The target is the bacterial large ribosomal subunit protein uL23.

Target sequence: MTKEEAYKILRRPLITEKSTDLKEEFNKITFEVDRRANKIQIRKAVELIFNVSVEDVRTMNFKGKKVRMGRFQGKLPDWKKAIVTLKPGQKVEFFEGV

Starting binder: SKIEEIRRILKEAREEYEKFKKGETSVKKIKELAREIGRKYLEGSEPAESVKDAMKLLKKRPTVKNANLVLIVLSMFLEKLKLQ

Predicted complex (target, then binder):
């Protein structure tokens, strides 16, 4: 898997004020991912981009929200959420360094 | 270039983050640098909702974890720009 392919799978980190799991430093991190990506692809992408070992991946599918702009109606695309659990002692750090 | 400018600002934010981790400074400069990157891109081009969300957490709780989260979001954004 190339970094380009991995970034097509991992779209962006999802960040909420309510964290259900911050028991350990960055033990879990949540991403918006390509809706067609499976858990194996998501694991590989995270391990490649962040150079970490992944313990578990959970995914959830969400319907795109309906929107109105005056008389026009539309729908945002469906999306997938992935909750990635890192192995103990692993954490995600920014990766642009030395 | 745009990529080089973001890279320069992000490098400075990373250096400040390492000082913050050691207890040698506050999150103030990290927030200013992240805001500068956000302003340059949000004001004319690409929304960075993850940057906004991460900044909200950092403002509310100025912890090492939340500062790192801001840097992760910005780093991913920069890497995606390089791949375009």
């Amino acid at each position: 898997m190339t970094k380009e392919e991995a970034y097509k799978i991992l779209r962006r980190p999802l960040i909420t004020e309510k964290s259900t799991d911050l028991k350990e430093e960055f033990n879990k991190i949540t991403f918006e991912v390509d809706r067609r990506a499976n858990k194996i692809q998501i694991r590989k992408a995270v391990e490649l981009i962040f150079n970490v070992s992944v313990e578990d991946v959970r995914t959830m599918n969400f319907k795109g929200k309906k929107v109105r702009m005056g008389r026009f109606q539309g729908k945002l695309p469906d999306w997938k959420k992935a909750i990635v659990t890192l192995k103990p002692g692993q954490k995600v750090e920014f990766f642009e360094g030395v | 270039s745009k990529i080089e400018e973001i890279r320069r600002i992000l490098k400075e934010a990373r250096e400040e983050y390492e000082k913050f981790k050691k207890g040698e400074t506050s999150v103030k400069k990290i927030k200013e640098l992240a805001r500068e990157i956000g302003r340059k891109y949000l004001e004319g081009s690409e929304p960075a909702e993850s940057v906004k969300d991460a900044m909200k957490l950092l403002k509310k709780r100025p912890t090492v974890k939340n500062a790192n989260l801001v840097l992760i979001v910005l780093s991913m954004f920069l890497e995606k720009l390089k791949l375009q």

All structures and binding outcomes here were computed, not measured.

## Trial 1: p.Ser50Trp and p.Met76Tyr

Binder Ser50 hydrogen-bonded to target Arg12, and Met76 nestled among target Tyr7, Pro13, Phe31 and Phe50. With both swaps, predicted association was strongly disfavored relative to the parent, the starting design. Trp50 lost the hydrogen bond, while Tyr76 reached more target residues but left Phe31. Either bulky ring may have crowded the interface.

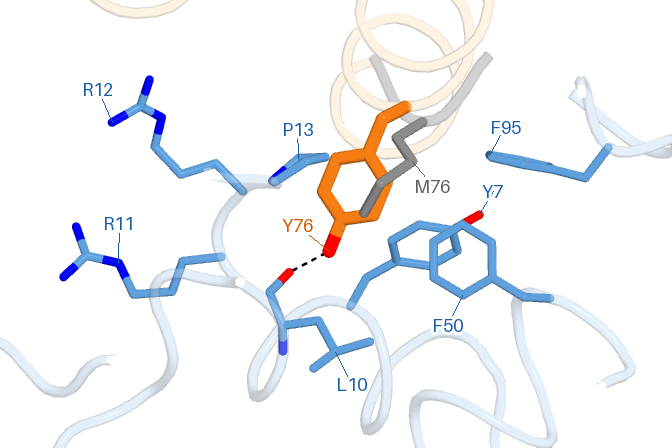
The p.Met76Tyr swap near target Tyr7, Pro13 and Phe50, with the old side chain gray, the new one orange and target residues blue. Only one of the repeated predictions is pictured each time, with dashes for its possible hydrogen bonds; the text follows the consensus of the predictions, so the two can differ.

## Trial 2: p.Arg14His

Binder Arg14 grazed target Phe94 and Glu96. Under this swap, predicted affinity held steady, and the parent stayed. His14 leaned on target Phe95, perhaps offsetting a lost salt bridge between binder Arg7 and target Glu96.

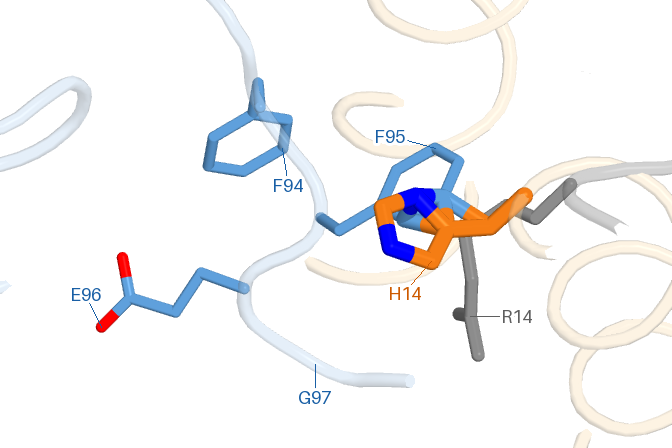
The p.Arg14His swap beside target Phe94, Phe95 and Glu96.

## Trial 3: p.Lys21Phe

Binder Lys21 made only faint contact with target Glu93. The variant complex was predicted to bind far less tightly than the parent. It could not be placed reliably. Losing a positive charge near Glu93 may have mattered, but so faint a contact hardly explains the drop.

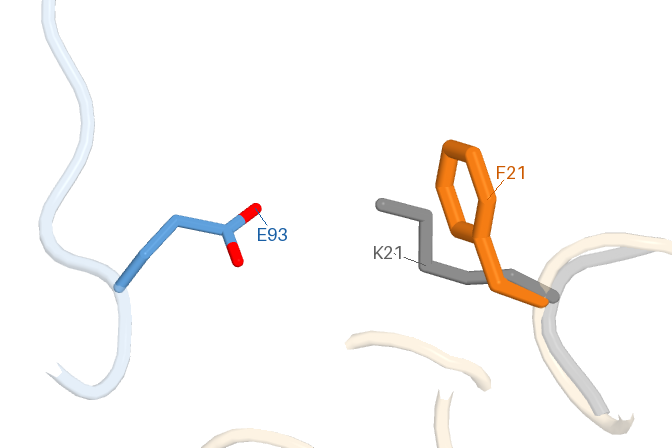
The p.Lys21Phe variant laid onto the parent's pose, near target Glu93.

## Trial 4: p.Leu71Ala

Binder Leu71, in helix 4, brushed target Phe94. The swap greatly weakened predicted affinity. No dependable binding arrangement emerged, suggesting that leucine's bulk supported the interface or the binder's own fold.

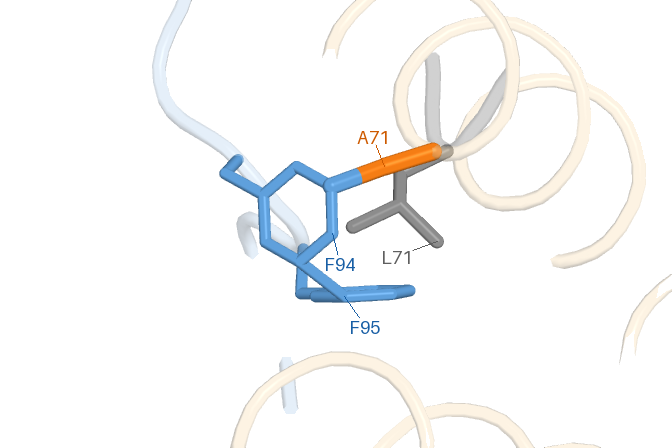
The p.Leu71Ala swap near target Phe94 and Phe95.

## Trial 5: p.Glu49Arg and p.Glu79Ile

Binder Glu49 skimmed target Arg12, and Glu79 lay against target Tyr7, close to the like-charged Glu96. For this pair, predicted binding was lower. Ile79 touched target Tyr7, Phe94 and Glu96, while Arg49 found no lasting partner. Repulsion between Arg49 and Arg12 was plausible, but neither swap was tested alone.

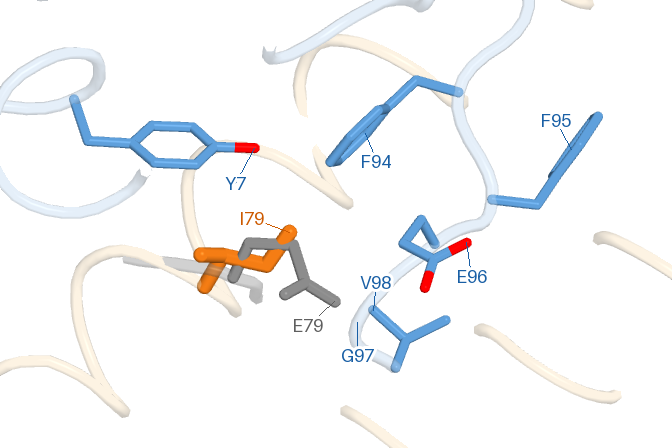
The p.Glu79Ile swap among target Tyr7, Phe94 and Glu96.

## Trial 6: p.Ser50Asn

Binder Ser50 still hydrogen-bonded to target Arg12. With asparagine there, predicted association was on par with the parent, which was kept. Asn50 bonded to the backbone of target Pro13 instead, so one polar contact apparently replaced another.

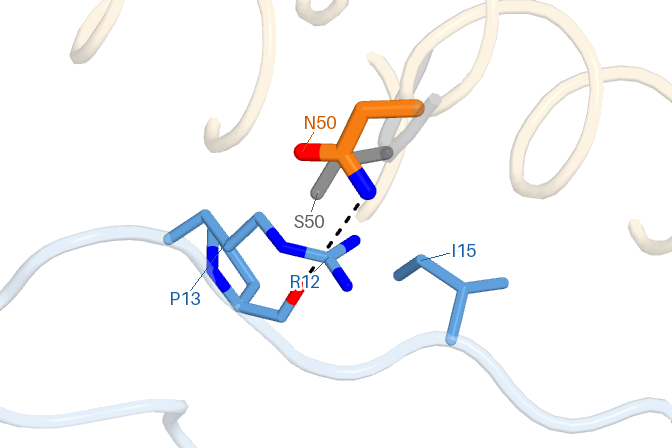
The p.Ser50Asn swap beside target Arg12 and Pro13.

## Trial 7: p.Ala54Gly

Binder Ala54, in helix 3, rested on target Ile15. Under this swap, predicted affinity went up, and the variant became the parent. Gly54 scarcely reached Ile15, but helix 1 gained contacts: binder Arg7 with target Gly97, Leu10 with Glu96, and Arg14 with Glu93 through a salt bridge. Although glycine usually destabilizes helices, removing the methyl group may have let the binder settle differently.

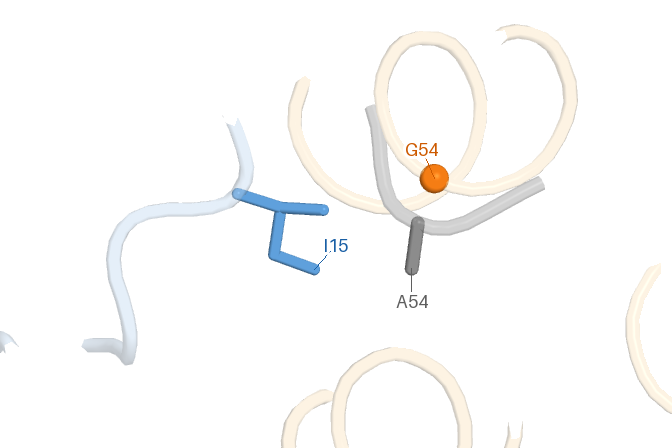
The p.Ala54Gly swap next to target Ile15.

## Trial 8: p.Asn66Gln

Binder Asn66 lay just within reach of target Thr20. The variant complex was predicted to bind less tightly than the parent. Gln66 pressed against Thr20, but the three new helix 1 contacts disappeared. The longer amide may have shifted the binder without paying its way.

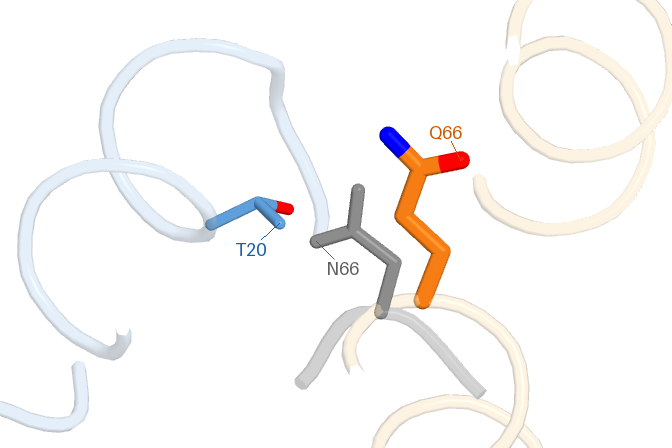
The p.Asn66Gln swap next to target Thr20.

## Trial 9: p.Leu71Trp

In this parent, binder Leu71 sat against target Phe94. The swap sharply weakened predicted affinity. Trp71 still met Phe94, but the same helix 1 contacts were lost. Together with the alanine result, this suggested a site suited to a medium-sized side chain.

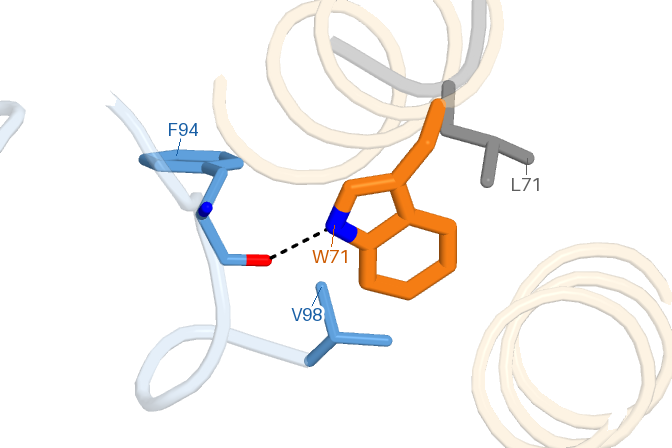
The p.Leu71Trp swap near target Phe94 and Val98.

## Trial 10: p.Asn66Leu

Binder Asn66 again offered only a light touch on target Thr20. For leucine, predicted binding was steady, and the parent stayed. Leu66 met Thr20, and contacts elsewhere shifted much as with glutamine, including the helix 1 losses. Those losses alone therefore could not explain glutamine's result; leucine may have compensated by better suiting threonine's methyl group.

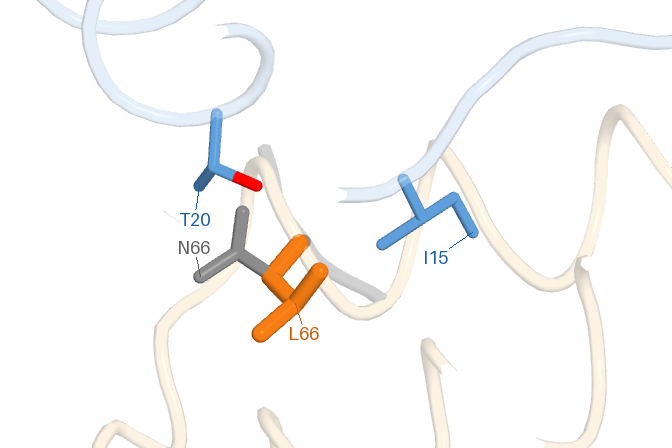
The p.Asn66Leu swap near target Ile15 and Thr20.

## Trial 11: p.Arg14Pro and p.Tyr17Phe

Binder Arg14 now formed salt bridges with target Glu93 and Glu96 and hydrogen-bonded to the Phe94 backbone. Binder Tyr17 bonded to Glu93 and touched Phe94. With both swaps, predicted association was disfavored relative to the parent. The new residues retained only nonpolar contact with Phe94. The missing polar bonds probably hurt, and proline may also have distorted helix 1.

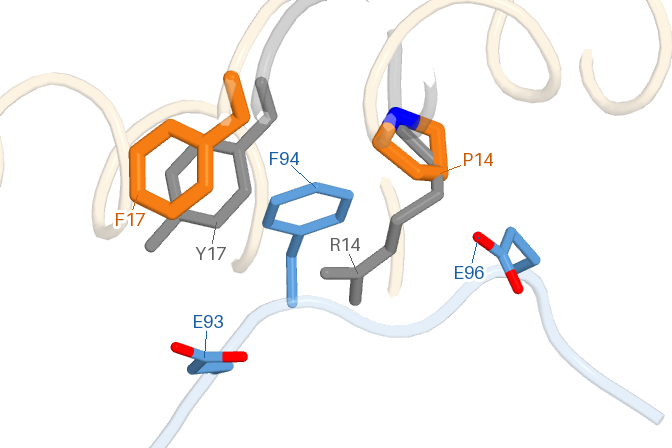
The p.Arg14Pro and p.Tyr17Phe swaps facing target Glu93, Phe94 and Glu96.

## Trial 12: p.Lys65Glu

Binder Lys65, in helix 4, hydrogen-bonded to the backbone of target Glu25. Under this charge reversal, predicted affinity rose, and the variant became the parent. Glu65 formed a salt bridge with target Lys23 and lay against Glu24, while binder Leu69 also reached Lys23. The new charge pair likely outweighed a salt bridge lost between binder Lys21 and target Glu93.

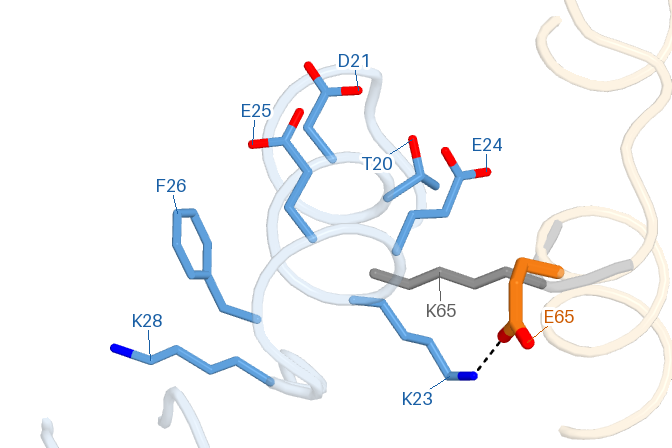
The p.Lys65Glu swap near target Lys23, Glu24 and Glu25.

## Trial 13: p.Pro47Phe and p.Glu79Asp

Binder Pro47 had no consistent target partner, and Glu79 touched target Tyr7 and Phe95. The variant complex was predicted to bind more tightly than the parent, and both swaps were carried forward. Phe47 lay against target Arg12, a favorable type of pairing between ring and cation. Asp79 kept glutamate's contacts, adding a salt bridge to target Lys3 and a hydrogen bond to Tyr7. Either swap could have supplied the gain.

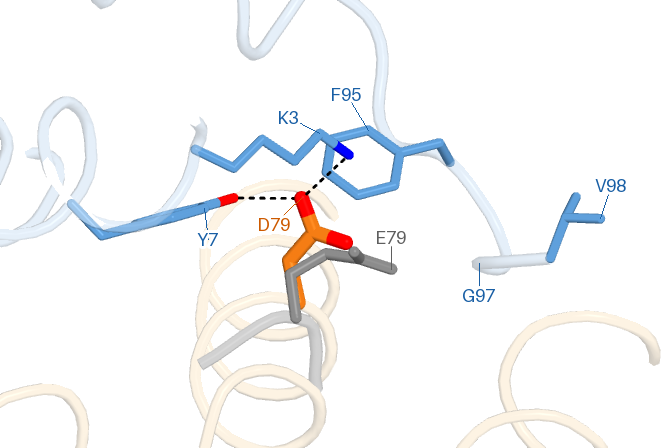
The p.Glu79Asp swap among target Lys3, Tyr7 and Phe95.

## Trial 14: p.Leu71Asp

Binder Leu71 remained in contact with target Phe94. The swap weakened predicted affinity. Asp71 hardly met the ring, and helix 1 lost contacts with target Glu93 and Glu96. All three replacements at this position pointed to a need for both leucine's size and its nonpolar character.

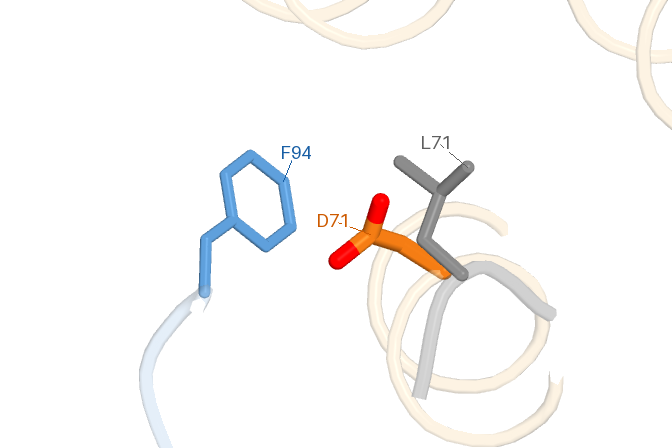
The p.Leu71Asp swap next to target Phe94.

## Trial 15: p.Lys11Arg and p.Ser75Asn

Binder Lys11 lay along target Glu96, and Ser75 touched target Phe94 and Phe95, hydrogen-bonding to the latter's backbone. For this pair, predicted binding was lower. Arg11 made no persistent contact, and Asn75 kept only Phe94. Binder Arg14 also lost bonds to target Glu93 and Phe94. Either larger side chain may have dislodged this target loop.

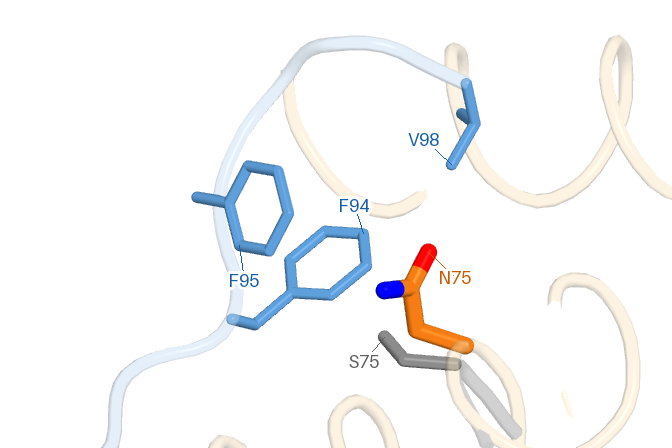
The p.Ser75Asn swap beside target Phe94 and Phe95.

## Trial 16: p.Glu46Asn and p.Leu69Phe

Binder Glu46 formed a salt bridge with target Arg11, and Leu69 touched target Thr20 and Lys23. With both swaps, predicted association matched the parent's, and neither was kept. Asn46 hydrogen-bonded to the Arg11 backbone, while Phe69 traded Thr20 for target Ile15. The exchanges may have been even, or their effects may have cancelled.

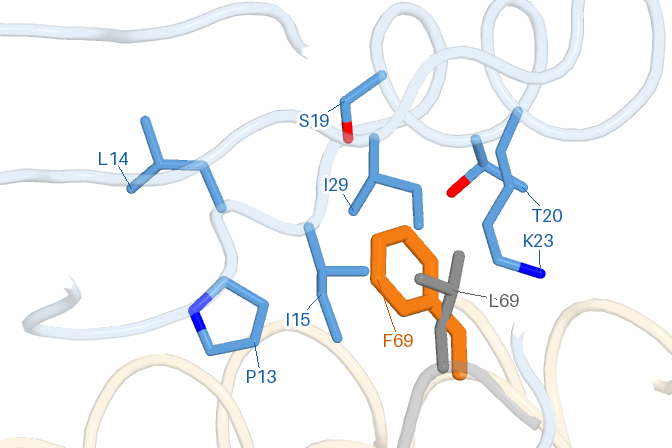
The p.Leu69Phe swap among target Ile15, Thr20 and Lys23.

## The resulting binder

The best design came from trial 13 and carried p.Pro47Phe, p.Ala54Gly, p.Lys65Glu and p.Glu79Asp. It was predicted to bind far better than the start, with a confidently modelled interface.

Final binder: SKIEEIRRILKEAREEYEKFKKGETSVKKIKELAREIGRKYLEGSEFAESVKDGMKLLKKRPTVENANLVLIVLSMFLDKLKLQ

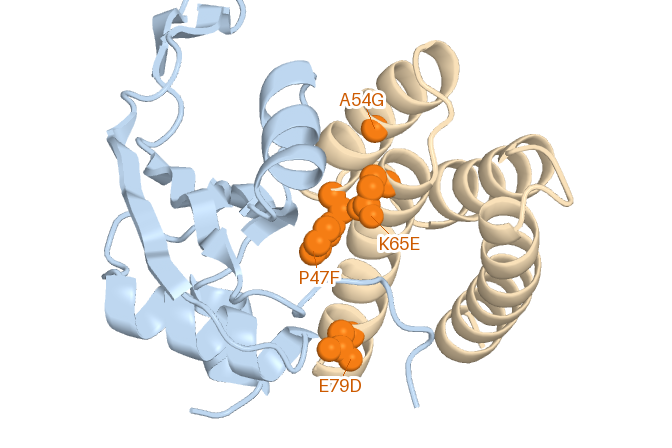
The whole final complex, with the target pale blue, the binder pale orange and side chains that differ from the start as orange spheres.

## What uL23 wants from a binder

The predictions favored a nonpolar center on binder helix 4. Leu71 met target Phe94, Ile72 met Phe50, Val92 and Phe94, and Met76 met Tyr7, Pro13, Phe31 and Phe50. Small polar residues fitted alongside: Ser75 at the target's Phe95 backbone, and serine or asparagine at binder position 50 near target Arg12 and Pro13. Glycine was preferred to alanine at position 54, opposite target Ile15.

Around this center, the favored design matched charges, with binder Arg14 facing target Glu93 and Glu96, and binder Glu65 facing target Lys23 and Lys91. Binder Asp79 near target Lys3 and Phe47 on target Arg12 were supported only as a pair.

The predictions argued against shrinking, enlarging or charging binder Leu71, and against phenylalanine at 21 or glutamine at 66. They also disfavored paired swaps that enlarged positions 50 and 76 or 11 and 75, stripped the polar groups from 14 and 17, or put arginine at 49 with isoleucine at 79.